# Antibody mutations against a thioredoxin-like protein

The target is a bacterial thioredoxin-like fold domain-containing protein.

Target sequence: MKDVILFKLTYCPHCKLALRLQEELFQAHPEWRDIPLQMIDEAEEPELANSYDYYYVPTYYVGGEKVHEGHAEREDIERVFCLAAEEPAAASVNGGQH

Starting antibody Fv, numbered sequentially along each chain: VH: QVQLQESGAGLVKPSETLSLTCGVAGGSRRPTFYSWIRQPPGKGLEWIGEIFDYESSKYNPSLKSRVTISVDTSKSQFSLKLSSVTAADTAVYYCARALFRADSEPSLAYWGQGTLVTVSS VL: DIQMTQSPSILSASVGDRVTITCRASQSTDDDVAWYQQKPGKAPTLVIYDSSKLQSGVPSRFSGTESGTEFTLTISSLQPDDFATYYCQQHDDDSSTFGQGTKLEIK

In silico complex, binder last:
Amino acid sequence: MKDVILFKLTYCPHCKLALRLQEELFQAHPEWRDIPLQMIDEAEEPELANSYDYYYVPTYYVGGEKVHEGHAEREDIERVFCLAAEEPAAASVNGGQH
Amino acid sequence: QVQLQESGAGLVKPSETLSLTCGVAGGSRRPTFYSWIRQPPGKGLEWIGEIFDYESSKYNPSLKSRVTISVDTSKSQFSLKLSSVTAADTAVYYCARALFRADSEPSLAYWGQGTLVTVSS
Amino acid sequence: DIQMTQSPSILSASVGDRVTITCRASQSTDDDVAWYQQKPGKAPTLVIYDSSKLQSGVPSRFSGTESGTEFTLTISSLQPDDFATYYCQQHDDDSSTFGQGTKLEIK
Repeated sequence: MKDVILFKLTYCPHCKLALRLQEELFQAHPEWRDIPLQMIDEAEEPELANSYDYYYVPTYYVGGEKVHEGHAEREDIERVFCLAAEEPAAASVNGGQH
Repeated sequence: QVQLQESGAGLVKPSETLSLTCGVAGGSRRPTFYSWIRQPPGKGLEWIGEIFDYESSKYNPSLKSRVTISVDTSKSQFSLKLSSVTAADTAVYYCARALFRADSEPSLAYWGQGTLVTVSS
Repeated sequence: DIQMTQSPSILSASVGDRVTITCRASQSTDDDVAWYQQKPGKAPTLVIYDSSKLQSGVPSRFSGTESGTEFTLTISSLQPDDFATYYCQQHDDDSSTFGQGTKLEIK
């Protein structure tokens, strides 16, 4: 499994939708709850968020690579977690690789 | 500091389209809600609508059939078009920008100076 | 549609007074209220957000409260700079509404 990073604004409607869809997908795929997921609110951690190359929220990184940026539908989020589940979570994700 | 500036024609003929642009300078490059608010002379504030940079706009139901708000992120601008204007649309028009916070809904922390638009023959 | 009914329309007061301005929502909601101050010929400025939180740079004599569908703005000891018109604003999922305004005048 690869690490997933989600950049968000908690009160952004797109991010509220993404988190609801993500929970629905985890109910359909209980094994995906074991995927390492770090959620970063850019209003809470602006310096960390600004160290990544993205503009819109939500944004998902898988194994250090940006997979989705902006408004997300169920299929977009499903693709993120399918990619993360295909490899061991031991793949490193850190701020120096972006 | 975030700065907003309204621009556009100050006089519009009845039945034509009112068109305004808000220029945004300073602050975060990231998207937020941008709003238009108007105030007829001597009257209160009326919310026209809002837009997030890449999503559908939300509009005041009483104006929805005549209003379009759009954004141009490449120019750091957003705009208002109000069609089929009458004298009732004479007002000071404000643009505003929301501030996102980690623990509360966003609120309109940044306002332009306002621009008077008069609808007259 | 949520309507915001603001009272009083005009409030006369003296420097040093404690004043309270009220907004009532037409129906209960989870949405927060913001309060704005507007001086003649100027744009509104944000005073209170999330019903009770002070905007940066706003004096601590300003406070906000919420109880059910009633929202209040209180100025604990009125200063000359506080004479202005005040608006509440509610934002729901589909739209937003301002109250009609309260003009705070010097007595």

All structures and binding effects described here are computed predictions, not laboratory measurements.

## Heavy-chain P31V+S104A

Heavy-chain P31 in CDR-H1 rests against target Y55 and Y56, while S104 in CDR-H3 grazes target Y11. What happens when they become valine and alanine?

Result: The predicted effect is positive, and this variant becomes the baseline. V31 keeps only the target Y56 contact, A104 still grazes Y11, and heavy-chain E55 leaves target H14. These contacts do not explain the gain.

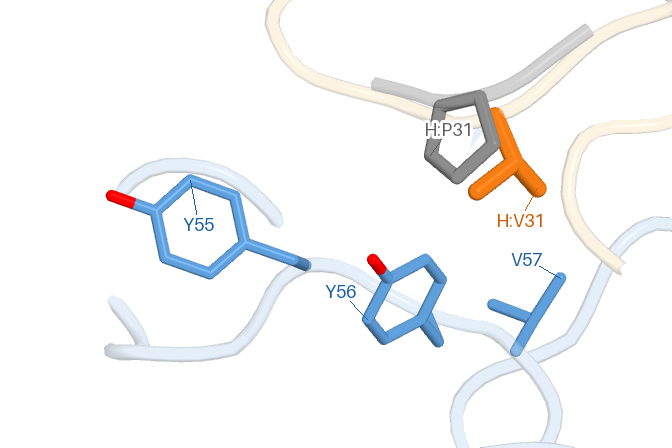
Heavy-chain P31V near target Y55, Y56 and V57, with the old side chain gray, the new one orange and target residues blue. These views use one predicted model apiece and draw its polar contacts as dashes; the text counts only contacts that most of the models share.

## Heavy-chain R30N+A102V

Heavy-chain R30 in CDR-H1 forms a salt bridge with target E42 and a hydrogen bond to N50. In CDR-H3, A102 touches target E44. How do asparagine and valine compare?

Result: Predicted affinity is lower, so the baseline stands. N30 only skims target E42 and Y55, while V102 touches A43 and E44. Losing the charge pair may outweigh the added packing.

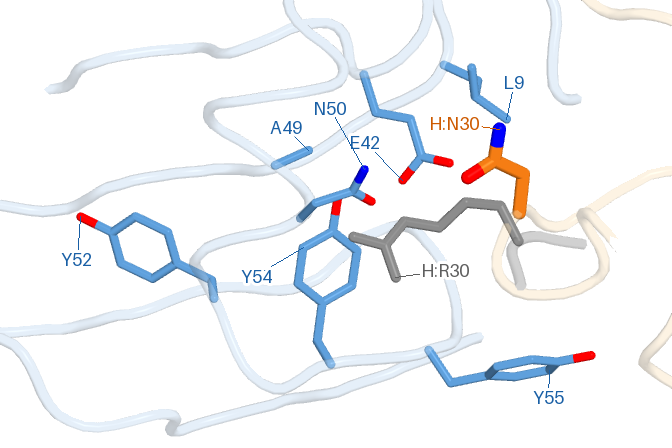
Heavy-chain R30N near target E42, N50 and Y55.

## Heavy-chain S56Y

Heavy-chain S56 in CDR-H2 has no lasting contact with the target. What does a tyrosine do here?

Result: Predicted affinity is about the same, and the baseline stays. The ring reaches target P13 and H14, but heavy-chain Y54 loses its contacts with target V57 and G70. The gains and losses may cancel.

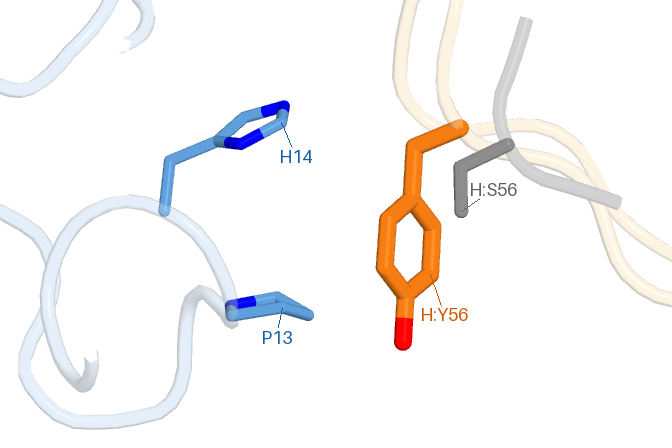
Heavy-chain S56Y beside target P13 and H14.

## Heavy-chain F100I

Heavy-chain F100 in CDR-H3 nestles against target L9, Y11 and C12. How does isoleucine, also hydrophobic, fare?

Result: The variant is a far poorer predicted binder and is dropped. The model cannot place it reliably, suggesting that this patch suits a flat ring better than a branched side chain.

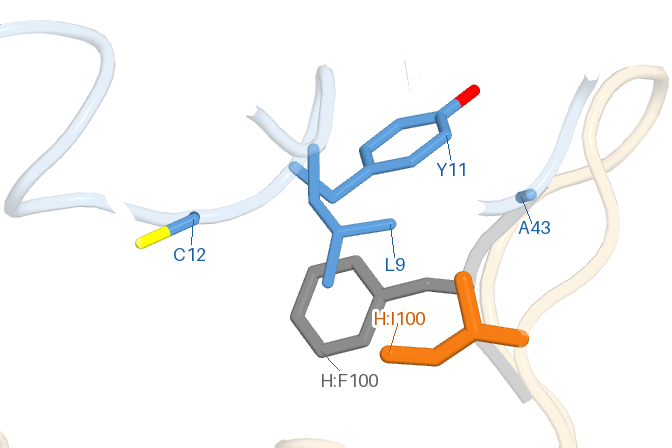
Heavy-chain F100I with target L9, Y11, C12 and A43.

## Heavy-chain Y54E+R101V

Heavy-chain Y54 in CDR-H2 touches target H14, Y56, G70 and H71, and hydrogen-bonds to the V57 and H71 backbones. R101 in CDR-H3 brushes target Y11 and A43. What follows from glutamate and valine?

Result: Predicted affinity is much lower, leaving the baseline unchanged. No dependable binding position emerges. A negative charge in the ring's place may be costly, as may losing arginine near an acidic target loop.

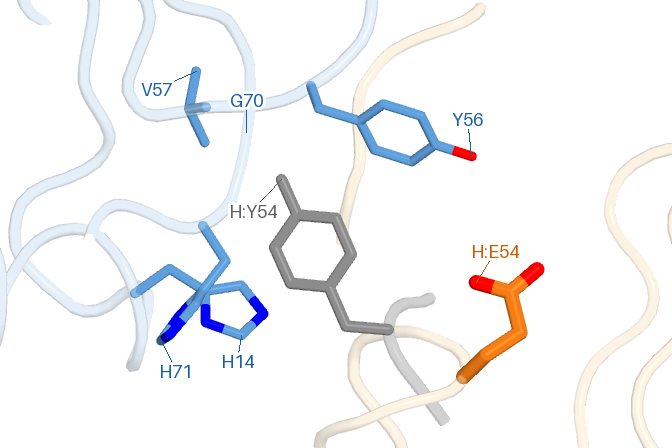
Heavy-chain Y54E among target H14, Y56, V57, G70 and H71.

## Heavy-chain F100V+E105V

Heavy-chain F100 covers target L9, Y11 and C12. E105, also in CDR-H3, lies against target Y11 and forms a salt bridge with K16. What if both become valine?

Result: By the model, the antibody is far less likely to bind, and neither mutation is kept. Its placement is uncertain. Valine supplies neither ring nor charge, and either loss could matter.

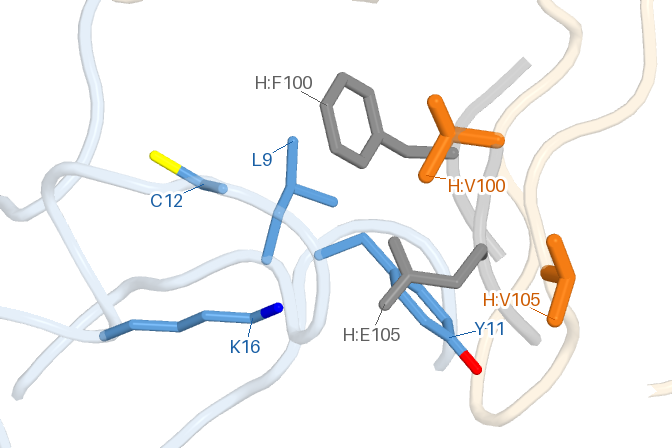
Heavy-chain F100V+E105V with target L9, Y11, C12 and K16.

## Heavy-chain F100N+R101W

Heavy-chain F100 sits on target L9, Y11 and C12, while its neighbor R101 just reaches target Y11 and A43. What do asparagine and tryptophan change?

Result: The predicted effect is strongly negative, so the baseline holds. The model finds no convincing complex. A ring next door apparently cannot replace the one at position 100, though removing R101 may also hurt.

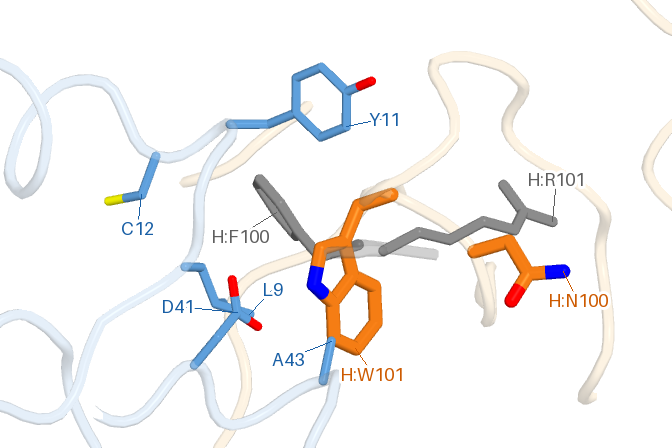
Heavy-chain F100N+R101W near target L9, Y11, C12, D41 and A43.

## Heavy-chain Y54L+S56Y

Heavy-chain Y54 engages target H14, Y56, V57, G70 and H71, whereas heavy-chain S56 has no regular partner. How do leucine and tyrosine fare together?

Result: This is a better predicted binder and the new baseline. L54 makes no lasting contact, heavy-chain Y56 meets target P13, and heavy-chain D53 gains packing and a hydrogen bond with target H14. Since S56Y alone is neutral, shrinking position 54 may let the loop settle differently.

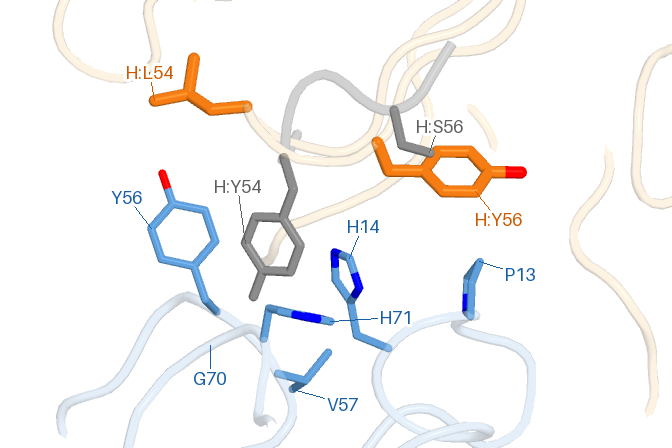
Heavy-chain Y54L+S56Y with target P13, H14, Y56 and H71.

## Heavy-chain R101L+E105Y

Heavy-chain R101 lightly touches target Y11 and A43, while heavy-chain E105 contacts Y11 and pairs with target K16. What comes of leucine and tyrosine?

Result: The modelled interface deteriorates sharply, and the variant is discarded. L101 grazes A43, and Y105 retains Y11 but has no salt bridge. That lost pairing is a plausible cause, although R101L may contribute.

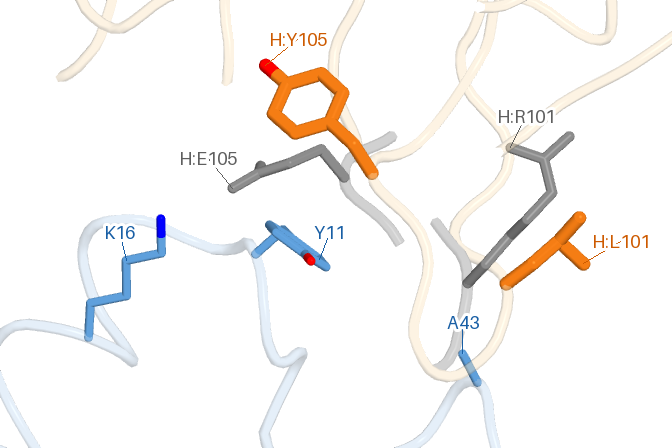
Heavy-chain R101L+E105Y near target Y11, K16 and A43.

## Heavy-chain R30F

Heavy-chain R30 now lies along target E42 and Y54, hydrogen-bonding to N50 and the A49 and Y54 backbones. How does phenylalanine compare?

Result: Predicted affinity is lower, so arginine stays. F30 touches target E42, A49 and N50, and heavy-chain R29 picks up hydrogen bonds nearby. These probably cannot replace the polar contacts of R30.

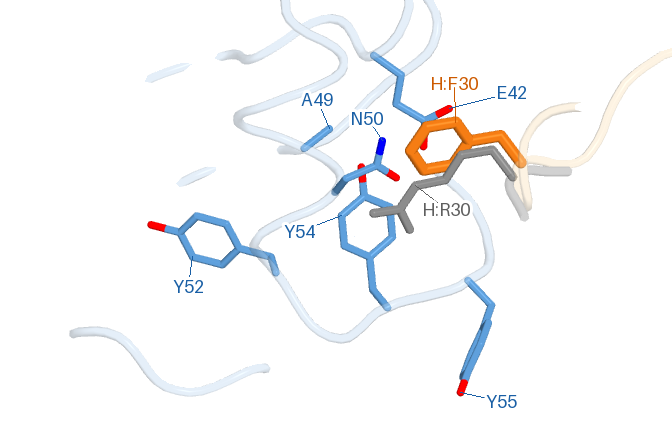
Heavy-chain R30F with target E42, A49, N50 and Y54.

## Heavy-chain Y56G

Heavy-chain Y56 leans on target P13. What is the effect of glycine, which has no side chain?

Result: The variant is a poorer predicted binder and is set aside. G56 has no stable contact, and heavy-chain V31 loses its packing against target Y55 and Y56, although heavy-chain F52 reaches P13. Removing the ring and loosening the loop may shift the fit.

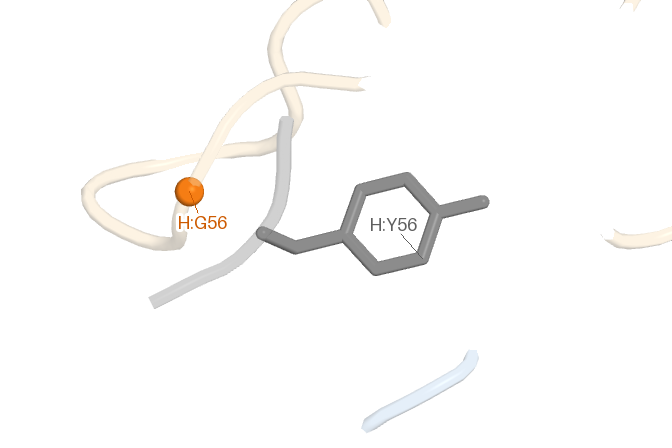
Heavy-chain Y56G, with the old binder overlaid on the new pose and no target residue near enough to draw.

## Heavy-chain F100W+A102W

Heavy-chain F100 contacts target L9, Y11 and C12, and heavy-chain A102 contacts target E44. What happens with tryptophan at both?

Result: Predicted affinity is far lower, and the baseline remains. W100 keeps the same partners and W102 adds target A43, while heavy-chain R30 loses its hydrogen bond to the target Y54 backbone. The contacts hardly explain so large a drop; excess bulk at either position is one possibility.

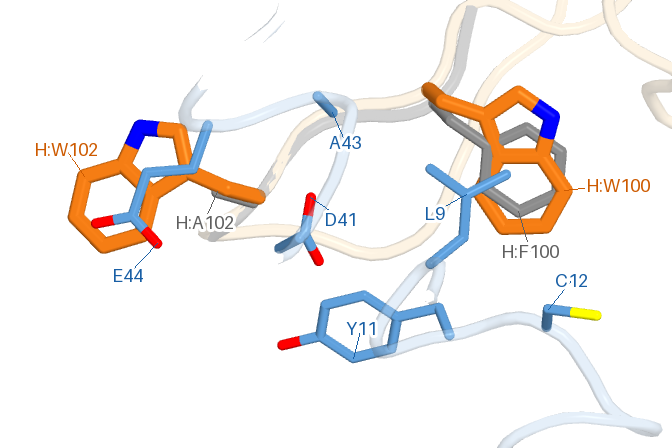
Heavy-chain F100W+A102W near target L9, Y11, C12, A43 and E44.

## Heavy-chain E55R

Heavy-chain E55 in CDR-H2 rests on target H71. What does reversing its charge do?

Result: The predicted effect is negative, so glutamate is retained. R55 finds no lasting partner, heavy-chain D53 loses its hydrogen bond to target H14, and heavy-chain Y56 moves from target P13 to H14 and H71. The long, positive side chain seems to disturb the loop's fit around these histidines.

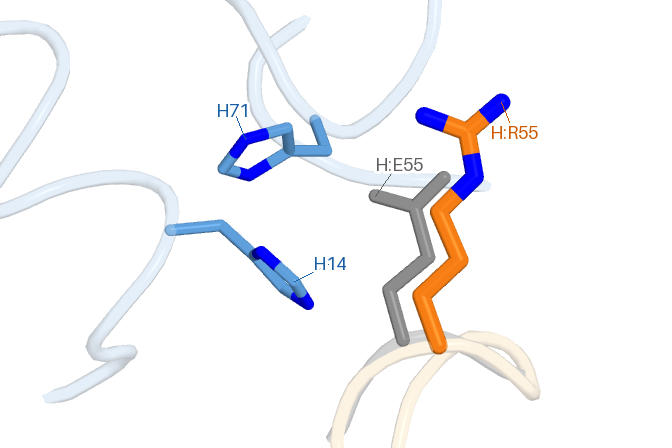
Heavy-chain E55R beside target H14 and H71.

## Heavy-chain F33L

Heavy-chain F33 in CDR-H1 touches target P13. How does the smaller leucine fare?

Result: The modelled interface improves greatly, making this the baseline. L33 has no persistent target contact, but heavy-chain R29 gains packing against target N50, and heavy-chain R30 against target A49 and Y55, while giving up its bond to the target Y54 backbone. Less bulk may let CDR-H1 sit more snugly.

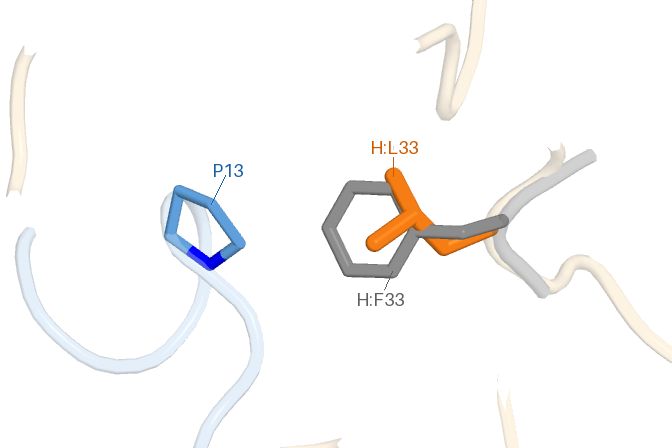
Heavy-chain F33L beside target P13.

## Heavy-chain R30L

Heavy-chain R30 spans target E42, A49, Y54 and Y55, with a salt bridge to E42 and a hydrogen bond to N50. What does leucine do here?

Result: The model makes binding far less likely, and the mutation is rejected. No reliable pose emerges, probably because leucine lacks arginine's reach, charge and hydrogen-bond donors.

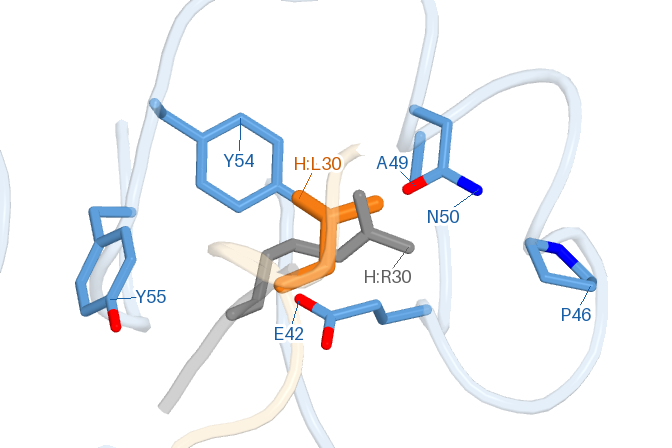
Heavy-chain R30L among target E42, A49, N50, Y54 and Y55.

## Heavy-chain D53E

Heavy-chain D53 in CDR-H2 touches target H14 and Y56 and hydrogen-bonds to H14. What follows from lengthening it by one carbon?

Result: Predicted affinity is much lower, so aspartate stays. E53 keeps the H14 bond and adds one to the target V57 backbone, but heavy-chain V31 loses its packing and backbone hydrogen bond with target Y55. The extra length may displace CDR-H1.

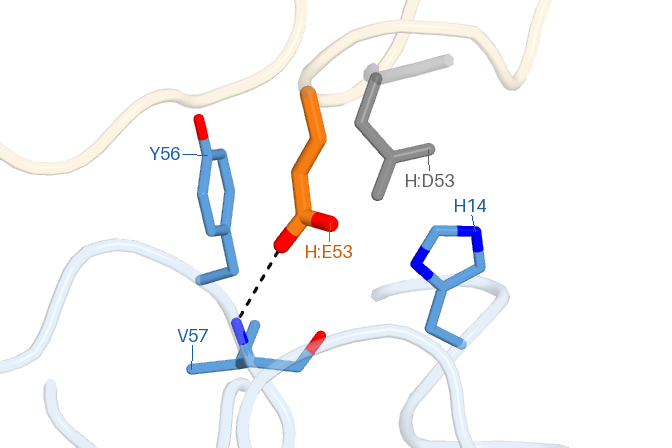
Heavy-chain D53E with target H14, Y56 and V57.

## Heavy-chain P31V+F33L+Y54L+S56Y+S104A

The best design carries these mutations, leaves the light-chain sequence unchanged, and is a far better predicted binder than the start.

Final sequence: VH: QVQLQESGAGLVKPSETLSLTCGVAGGSRRVTLYSWIRQPPGKGLEWIGEIFDLEYSKYNPSLKSRVTISVDTSKSQFSLKLSSVTAADTAVYYCARALFRADAEPSLAYWGQGTLVTVSS VL: DIQMTQSPSILSASVGDRVTITCRASQSTDDDVAWYQQKPGKAPTLVIYDSSKLQSGVPSRFSGTESGTEFTLTISSLQPDDFATYYCQQHDDDSSTFGQGTKLEIK

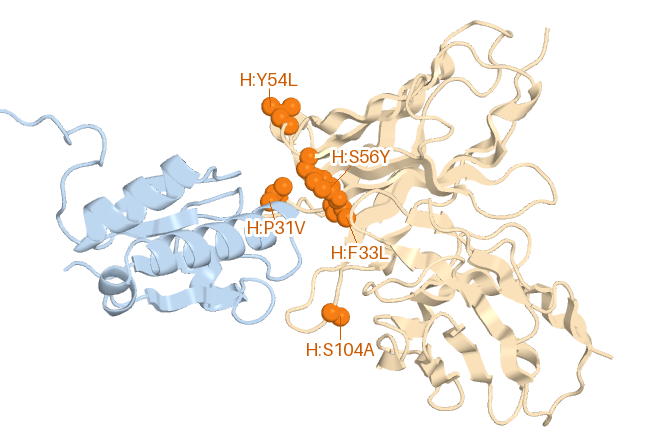
The whole final complex, with the target pale blue, the binder pale orange and mutated side chains as orange spheres.

The predictions favor an interface carried by the heavy-chain loops. In CDR-H1, they favor arginine at 30 for target E42 and N50, with the V31 backbone bonded to target Y55. In CDR-H2, they favor a short aspartate at 53 for target H14, glutamate over arginine at 55 near target H71, and tyrosine over glycine at 56 against target P13. In CDR-H3, phenylalanine at 100 suits target L9, Y11 and C12. Glutamate at heavy-chain 105, opposite target K16, and arginine at 101 also look worth keeping, though neither is changed alone.

The model prefers leucine to an aromatic ring at heavy-chain 33 and, alongside S56Y, at 54, even though direct contacts disappear. It disfavors uncharged replacements at 30, a longer acid at 53, nonaromatic residues at 100, and paired tryptophans at 100 and 102.